The target was a VRR-NUC domain-containing protein from Streptosporangiaceae.

Target sequence: MANLLEVMTARLASMDEQARKKLIRTMKEADLRDLHIKPRAKALGWLLYWTWNSRNSPAGFPDIILLHPITGAHVVRELKMYGKKPRPDQQAWLDAYALAGVDAGVWTPEHLFNGEIDRIMTEGARRQPHGG

Starting binder, a nanobody numbered sequentially along its chain: EVQLVESGGGLVQPGRSLTLSCAASGFTSDNNAMGWYRQAPGKQRELVAAIGIVTKYYADSVKGRFTISRDNAKNSIYLQMNSLRPEDTALYYCARFLGSISGRGYLYWGQGTQVTVSS

All structures and binding effects described here were computed rather than measured.

## Mutant 1

Asn31Gly+Val54Asp altered CDR1 and CDR2 of the starting design, the first parent. Asn31 had grazed target Ala98, while Val54 had rested against target Gln91 and Ala92, its backbone hydrogen-bonded to Asp95. The predicted verdict was much worse binding, and no reliable pose emerged. Aspartate may have been repelled by target Asp95, or glycine may have loosened CDR1.

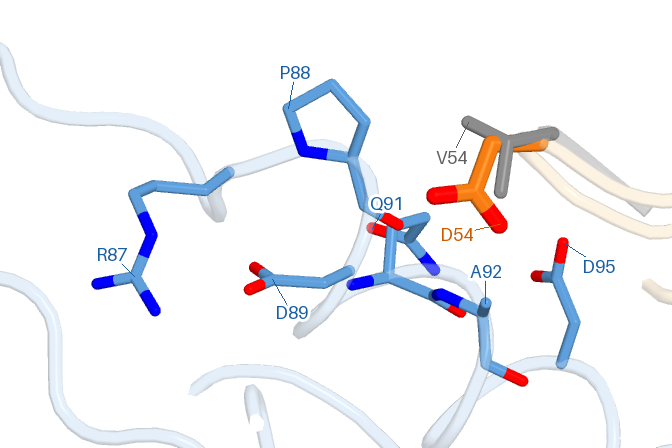
Val54Asp laid onto the parent's pose near target Gln91, Ala92 and Asp95, with the old side chain gray, the new one orange and target residues blue. Each close-up shows one of several predicted models, with close polar atoms joined by dashes; only those that persist from model to model count as bonds in the text.

## Mutant 2

Phe97Ile+Arg104Ser changed CDR3, where Phe97 had covered target Ala98 and Leu99 and Arg104 had brushed the target's C-terminal tail. This mutant was predicted to bind far more weakly than the parent. It could not be placed confidently, perhaps because it lacked the aromatic ring, the positive charge or both.

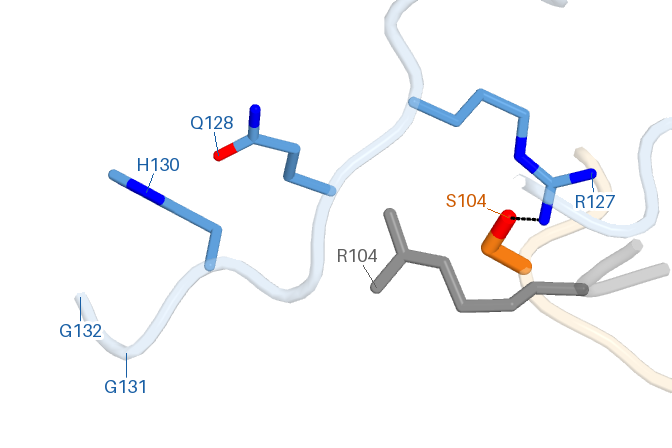
Arg104Ser near target Gln128 and His130.

## Mutant 3

Thr55Tyr+Leu98Ser replaced a CDR2 threonine hydrogen-bonded to target Asp95 through both backbone and side chain, and a CDR3 leucine without lasting contacts. Once these were made, the expected grip was looser than the parent's. The pose was uncertain, but tyrosine was probably too long to reproduce threonine's hydroxyl bond.

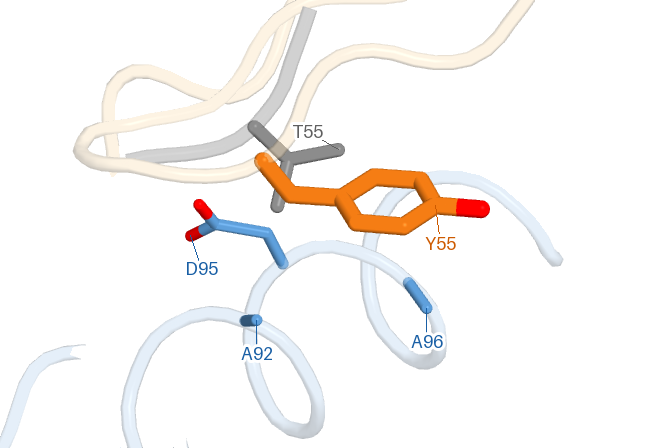
Thr55Tyr beside target Ala92, Asp95 and Ala96.

## Mutant 4

Gly99Thr+Ile101Gly reshaped CDR3. Binder Gly99 had skimmed target residues 101–103, while Ile101 had contacted target Asp103 and Ile120 and paired its backbone with His74. Predicted binding improved, and this mutant became the parent. In a shifted pose, Thr99 lay against target Asp103, and binder Gly101 only grazed target Arg119 and Glu123. The added contact, a more flexible loop or both may have helped.

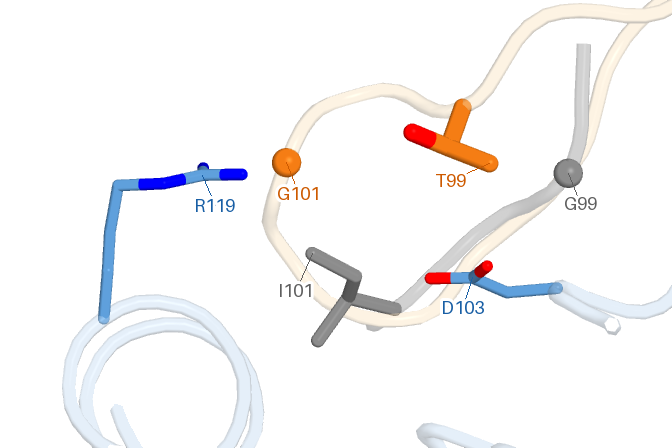
Gly99Thr+Ile101Gly near target Asp103 and Arg119, with the old binder laid onto the new pose.

## Mutant 5

Ala33Lys+Thr55Lys replaced the CDR1 alanine touching target Leu99 and the threonine bonded to target Asp95. Binding was computed to be far weaker than the parent's, with no dependable pose. Although lysine could complement the aspartate's charge, one or both sites probably lacked room for it.

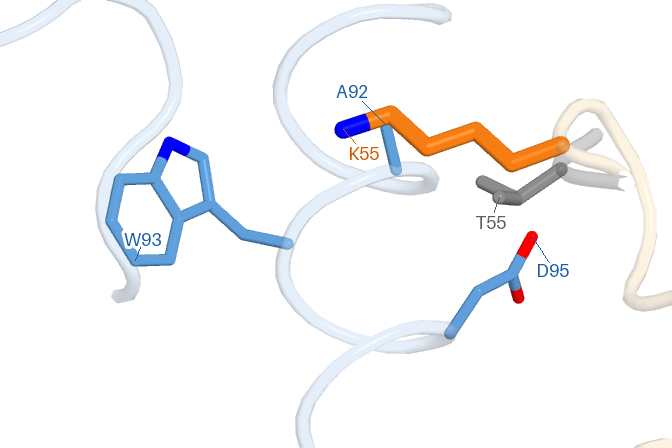
Thr55Lys laid onto the parent's pose near target Ala92, Trp93 and Asp95.

## Mutant 6

Phe97His+Ser102Arg changed two CDR3 contacts: Phe97 had lain against target Ala98, Val102 and Asp103, and Ser102 against target Glu123. With both substitutions, the modelled grip tightened, and this mutant became the parent. His97 contacted target Ala98 and hydrogen-bonded to its backbone. Arg102 stayed against target Glu123 and bonded to Gln128, while binder Arg104 gained contact with target Gly72. Either new hydrogen bond could have contributed.

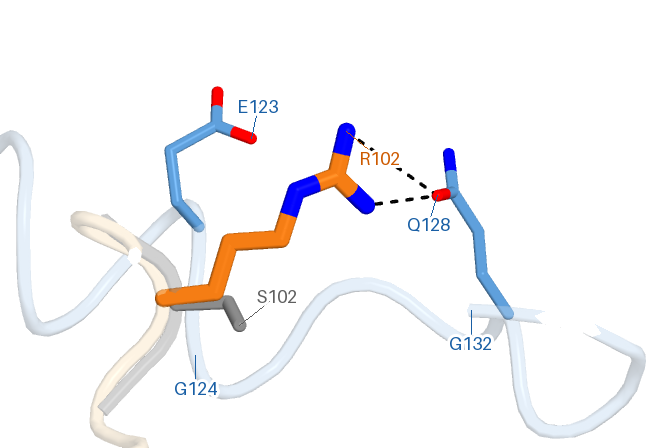
Ser102Arg beside target Glu123 and Gln128.

## Mutant 7

Tyr57Val+Tyr106Phe replaced a CDR2 tyrosine without steady contacts and a CDR3 tyrosine that had brushed target Gly101. Predicted binding held steady, and the parent was kept. Val57 grazed target Leu99, and Phe106 made no lasting contact, suggesting that neither tyrosine hydroxyl mattered much.

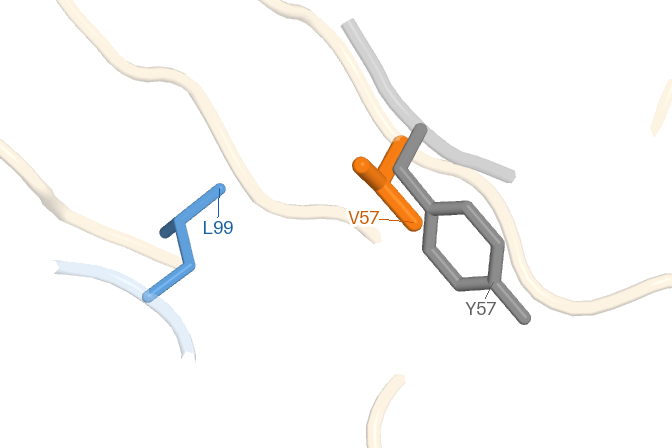
Tyr57Val near target Leu99.

## Mutant 8

Ile53Leu+Gly103Ala altered CDR2 and CDR3. Ile53 had touched target Gln91 and bonded through its backbone to Asp95, while binder Gly103 had paired backbones with target His74. This mutant was predicted to bind far more weakly than the parent. Leu53 preserved its contacts, but Ala103 lost the pairing and met target Gly72. The pose shifted, separating binder Val54 from target Ala92 and binder Arg102 from target Glu123. The added methyl may have obstructed backbone pairing, although leucine could have shared the blame.

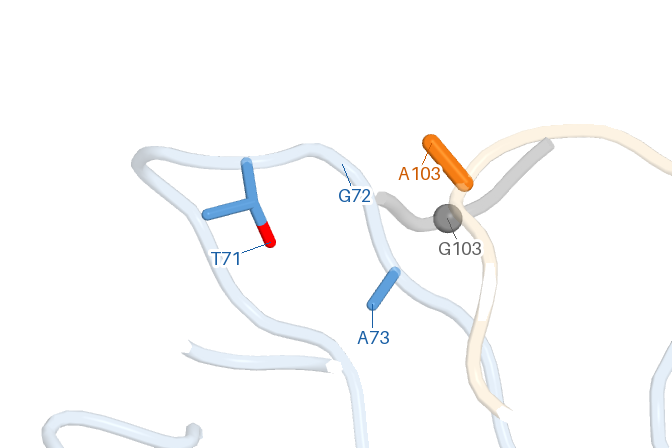
Gly103Ala near target Thr71, Gly72 and Ala73, with the old binder laid onto the new pose.

## Mutant 9

His97Arg+Thr99Ser replaced the CDR3 residues contacting target Ala98 and Asp103, respectively. Once these were made, the expected grip was much looser than the parent's. Arg97 bonded to the backbones of target Ala98 and Leu99, but Ser99 scarcely reached Asp103, and binder Arg104 left target Gly72. Lost packing may have outweighed the extra hydrogen bonding.

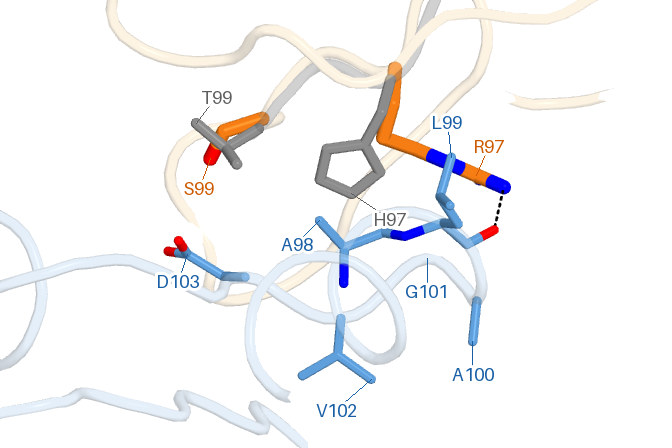
His97Arg+Thr99Ser beside target Ala98, Leu99 and Asp103.

## Mutant 10

Ala50Trp+Thr99Lys enlarged a CDR2 residue touching target Leu99 and the threonine against target Asp103. The predicted verdict was little change, so the parent stayed. Trp50 and binder Leu47 both contacted Leu99. Lys99 retained Asp103 and bonded to the backbone of target Ala104, but approached positively charged target Arg77, while binder His97 lost its bond to Ala98. Gains and losses plausibly cancelled.

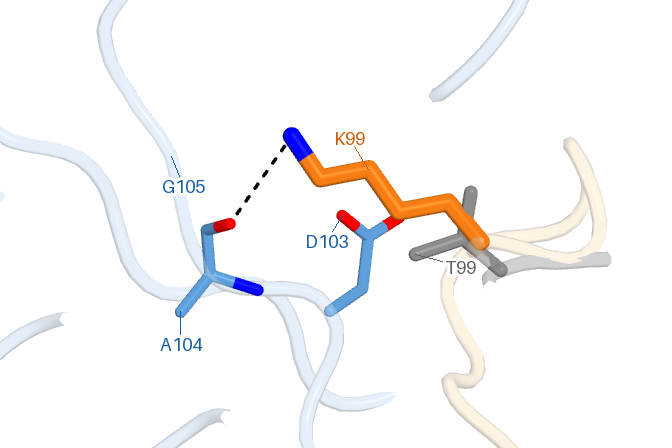
Thr99Lys beside target Asp103, Ala104 and Gly105.

## Mutant 11

Thr99Arg+Arg102His replaced the threonine on target Asp103 and the arginine engaging target Glu123 and Gln128. Computed binding was far weaker than the parent's. Arg99 formed a salt bridge with Asp103 but sat near target Arg77, and His102 merely rested against Gln128. Charge repulsion, loss of the Glu123 contact or both probably outweighed the bridge.

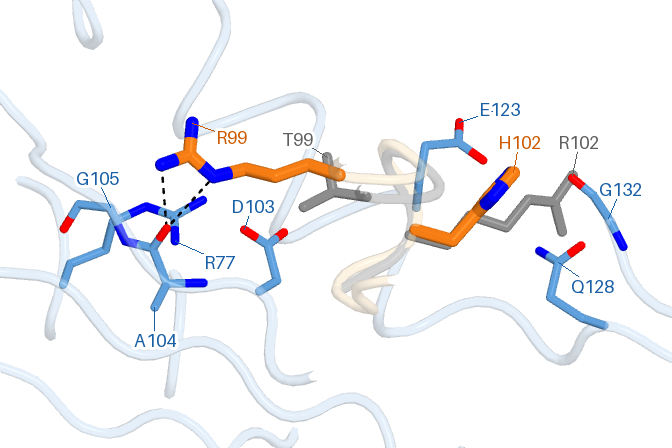
Thr99Arg+Arg102His with target Arg77, Asp103, Glu123 and Gln128.

## Mutant 12

His97Ala+Arg104Leu removed CDR3 side chains bonded to the target backbone at Ala98 and Thr71, respectively; Arg104 had also touched target Gly72. With both made, the modelled grip was about as tight as that of the parent, which was retained. Ala97 still contacted Ala98, Leu104 met target Ala73, and binder Val54 moved from target Ala92 to Pro88. Nonpolar contacts may have compensated for the lost bonds.

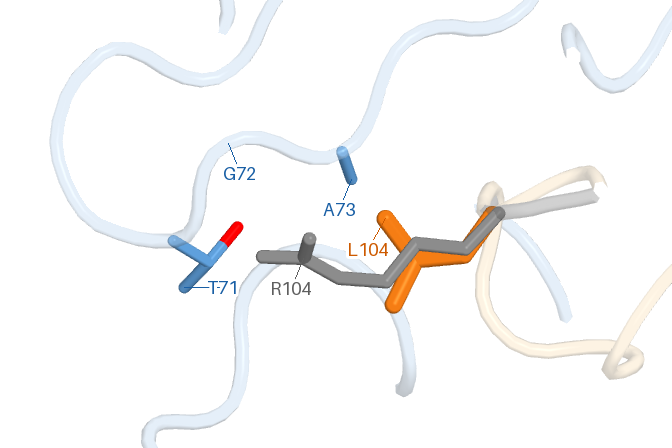
Arg104Leu beside target Thr71, Gly72 and Ala73.

## Mutant 13

Asn31Ile+Gly103Tyr replaced a CDR1 residue grazing target Ala98 and Ala104 and the glycine paired with target His74. Predicted binding worsened. In a shifted pose, Ile31 had no steady partner, Tyr103 only brushed target Gly131, and binder His97 and Arg102 lost target Ala98 and Glu123, respectively. A side chain at binder position 103 again appeared to disrupt backbone pairing.

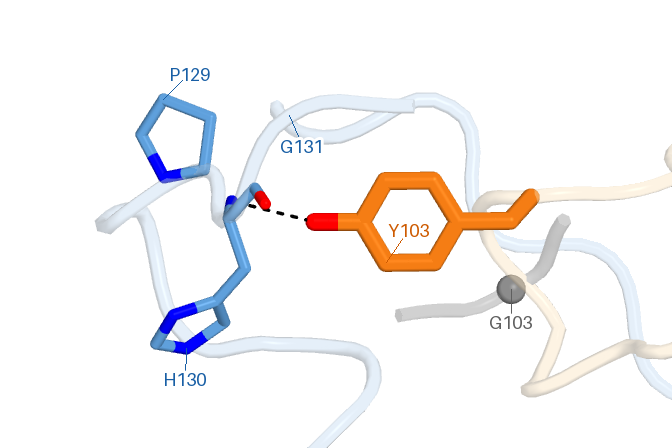
Gly103Tyr near target Pro129, His130 and Gly131, with the old binder laid onto the new pose.

## Mutant 14

Asn32Pro+Tyr57Val changed CDR1 and CDR2 residues that had no lasting target contacts. This mutant was predicted to bind more strongly and became the parent. Neither new residue engaged the target. Backbone pairing with target Gly101 passed from binder Gly105 to Tyr106, and His97 lost its bond to target Ala98. These contacts did not explain the gain, though proline may have stiffened CDR1.

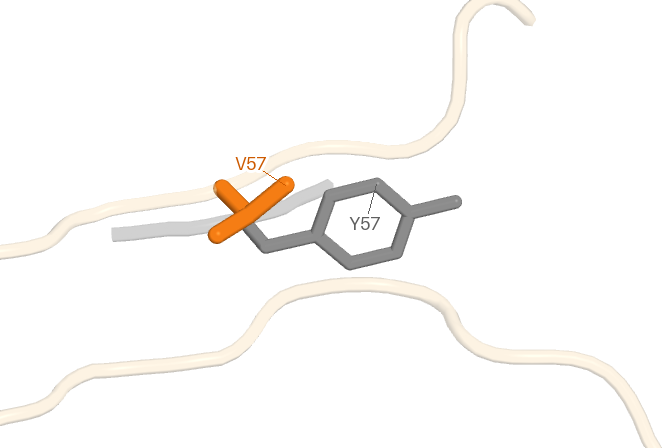
Tyr57Val, with no target residue close enough to be drawn.

## Mutant 15

Ile53Leu+Gly101Tyr replaced the isoleucine at target Gln91 and Asp95 and a CDR3 glycine skimming target Arg119, Ile120 and Glu123. Once these were made, the expected grip was far looser than the parent's. Leu53 kept its contacts and Tyr101 grazed Glu123, leaving the loss largely unexplained. Both Leu53 mutants fared badly, hinting that isoleucine's shape mattered, although neither isolated it.

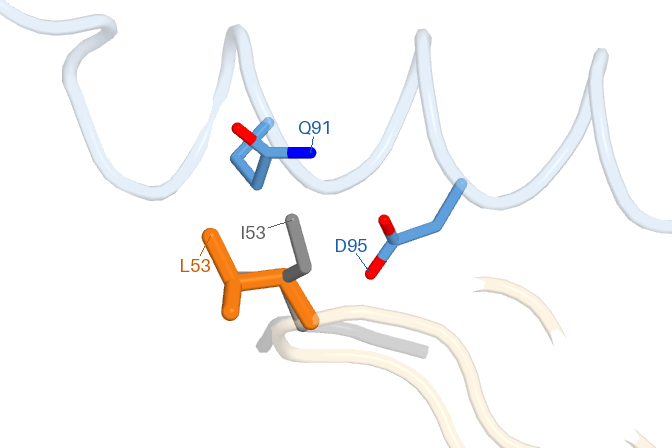
Ile53Leu beside target Gln91 and Asp95.

## Mutant 16

Gly103Ala+Arg104Ser changed the glycine paired with target His74 and the arginine contacting target Thr71 and Gly72. The predicted verdict was worse binding. The pose shifted, Ala103 lacked a steady partner, Ser104 only brushed target Gly101 and Asp103, and binder Tyr106 lost its backbone pairing. This again suggested that CDR3 needed glycine to seat against His74.

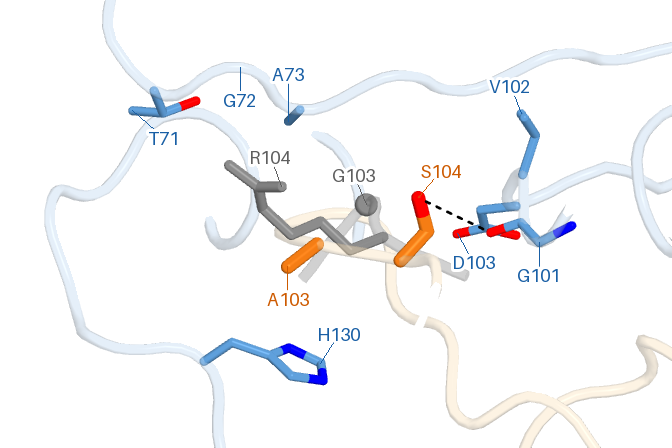
Gly103Ala+Arg104Ser near target Thr71, Gly72, Gly101 and Asp103, with the old binder laid onto the new pose.

## Final design and target preferences

Mutant 14 was the best overall, with predicted binding far better than the starting design's and a moderately confident interface. It carried Asn32Pro+Tyr57Val+Phe97His+Gly99Thr+Ile101Gly+Ser102Arg.

Final sequence: EVQLVESGGGLVQPGRSLTLSCAASGFTSDNPAMGWYRQAPGKQRELVAAIGIVTKVYADSVKGRFTISRDNAKNSIYLQMNSLRPEDTALYYCARHLTSGRGRGYLYWGQGTQVTVSS

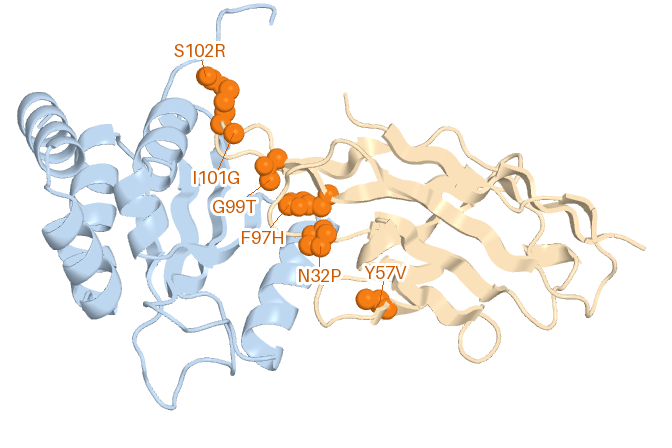
The final complex, with the target pale blue, the binder pale orange and side chains that differ from the start as orange spheres.

Along the target helix spanning Gln91 to Leu99, the predictions favored compact binder residues: Ile53, Val54 and Thr55 directed backbone hydrogen bonds at target Asp95, with threonine adding its hydroxyl. Target Leu99 was met by nonpolar residues at binder positions 33 and 50, the latter tolerating tryptophan.

In CDR3, the predictions favored Gly103 for backbone pairing with target His74, uncharged Thr99 against target Asp103, a flexible Gly101, and a long, positive Arg102, which formed a salt bridge with target Glu123 in the final model. Binder positions 97 and 104 accepted either histidine with arginine or alanine with leucine.

The predictions disfavored long or bulky residues at binder position 55, any tested side chain at 103, and mutants containing Lys33, Leu53, Asp54, Arg97 or Arg99. Because substitutions were always paired, these single-position preferences remained inferences.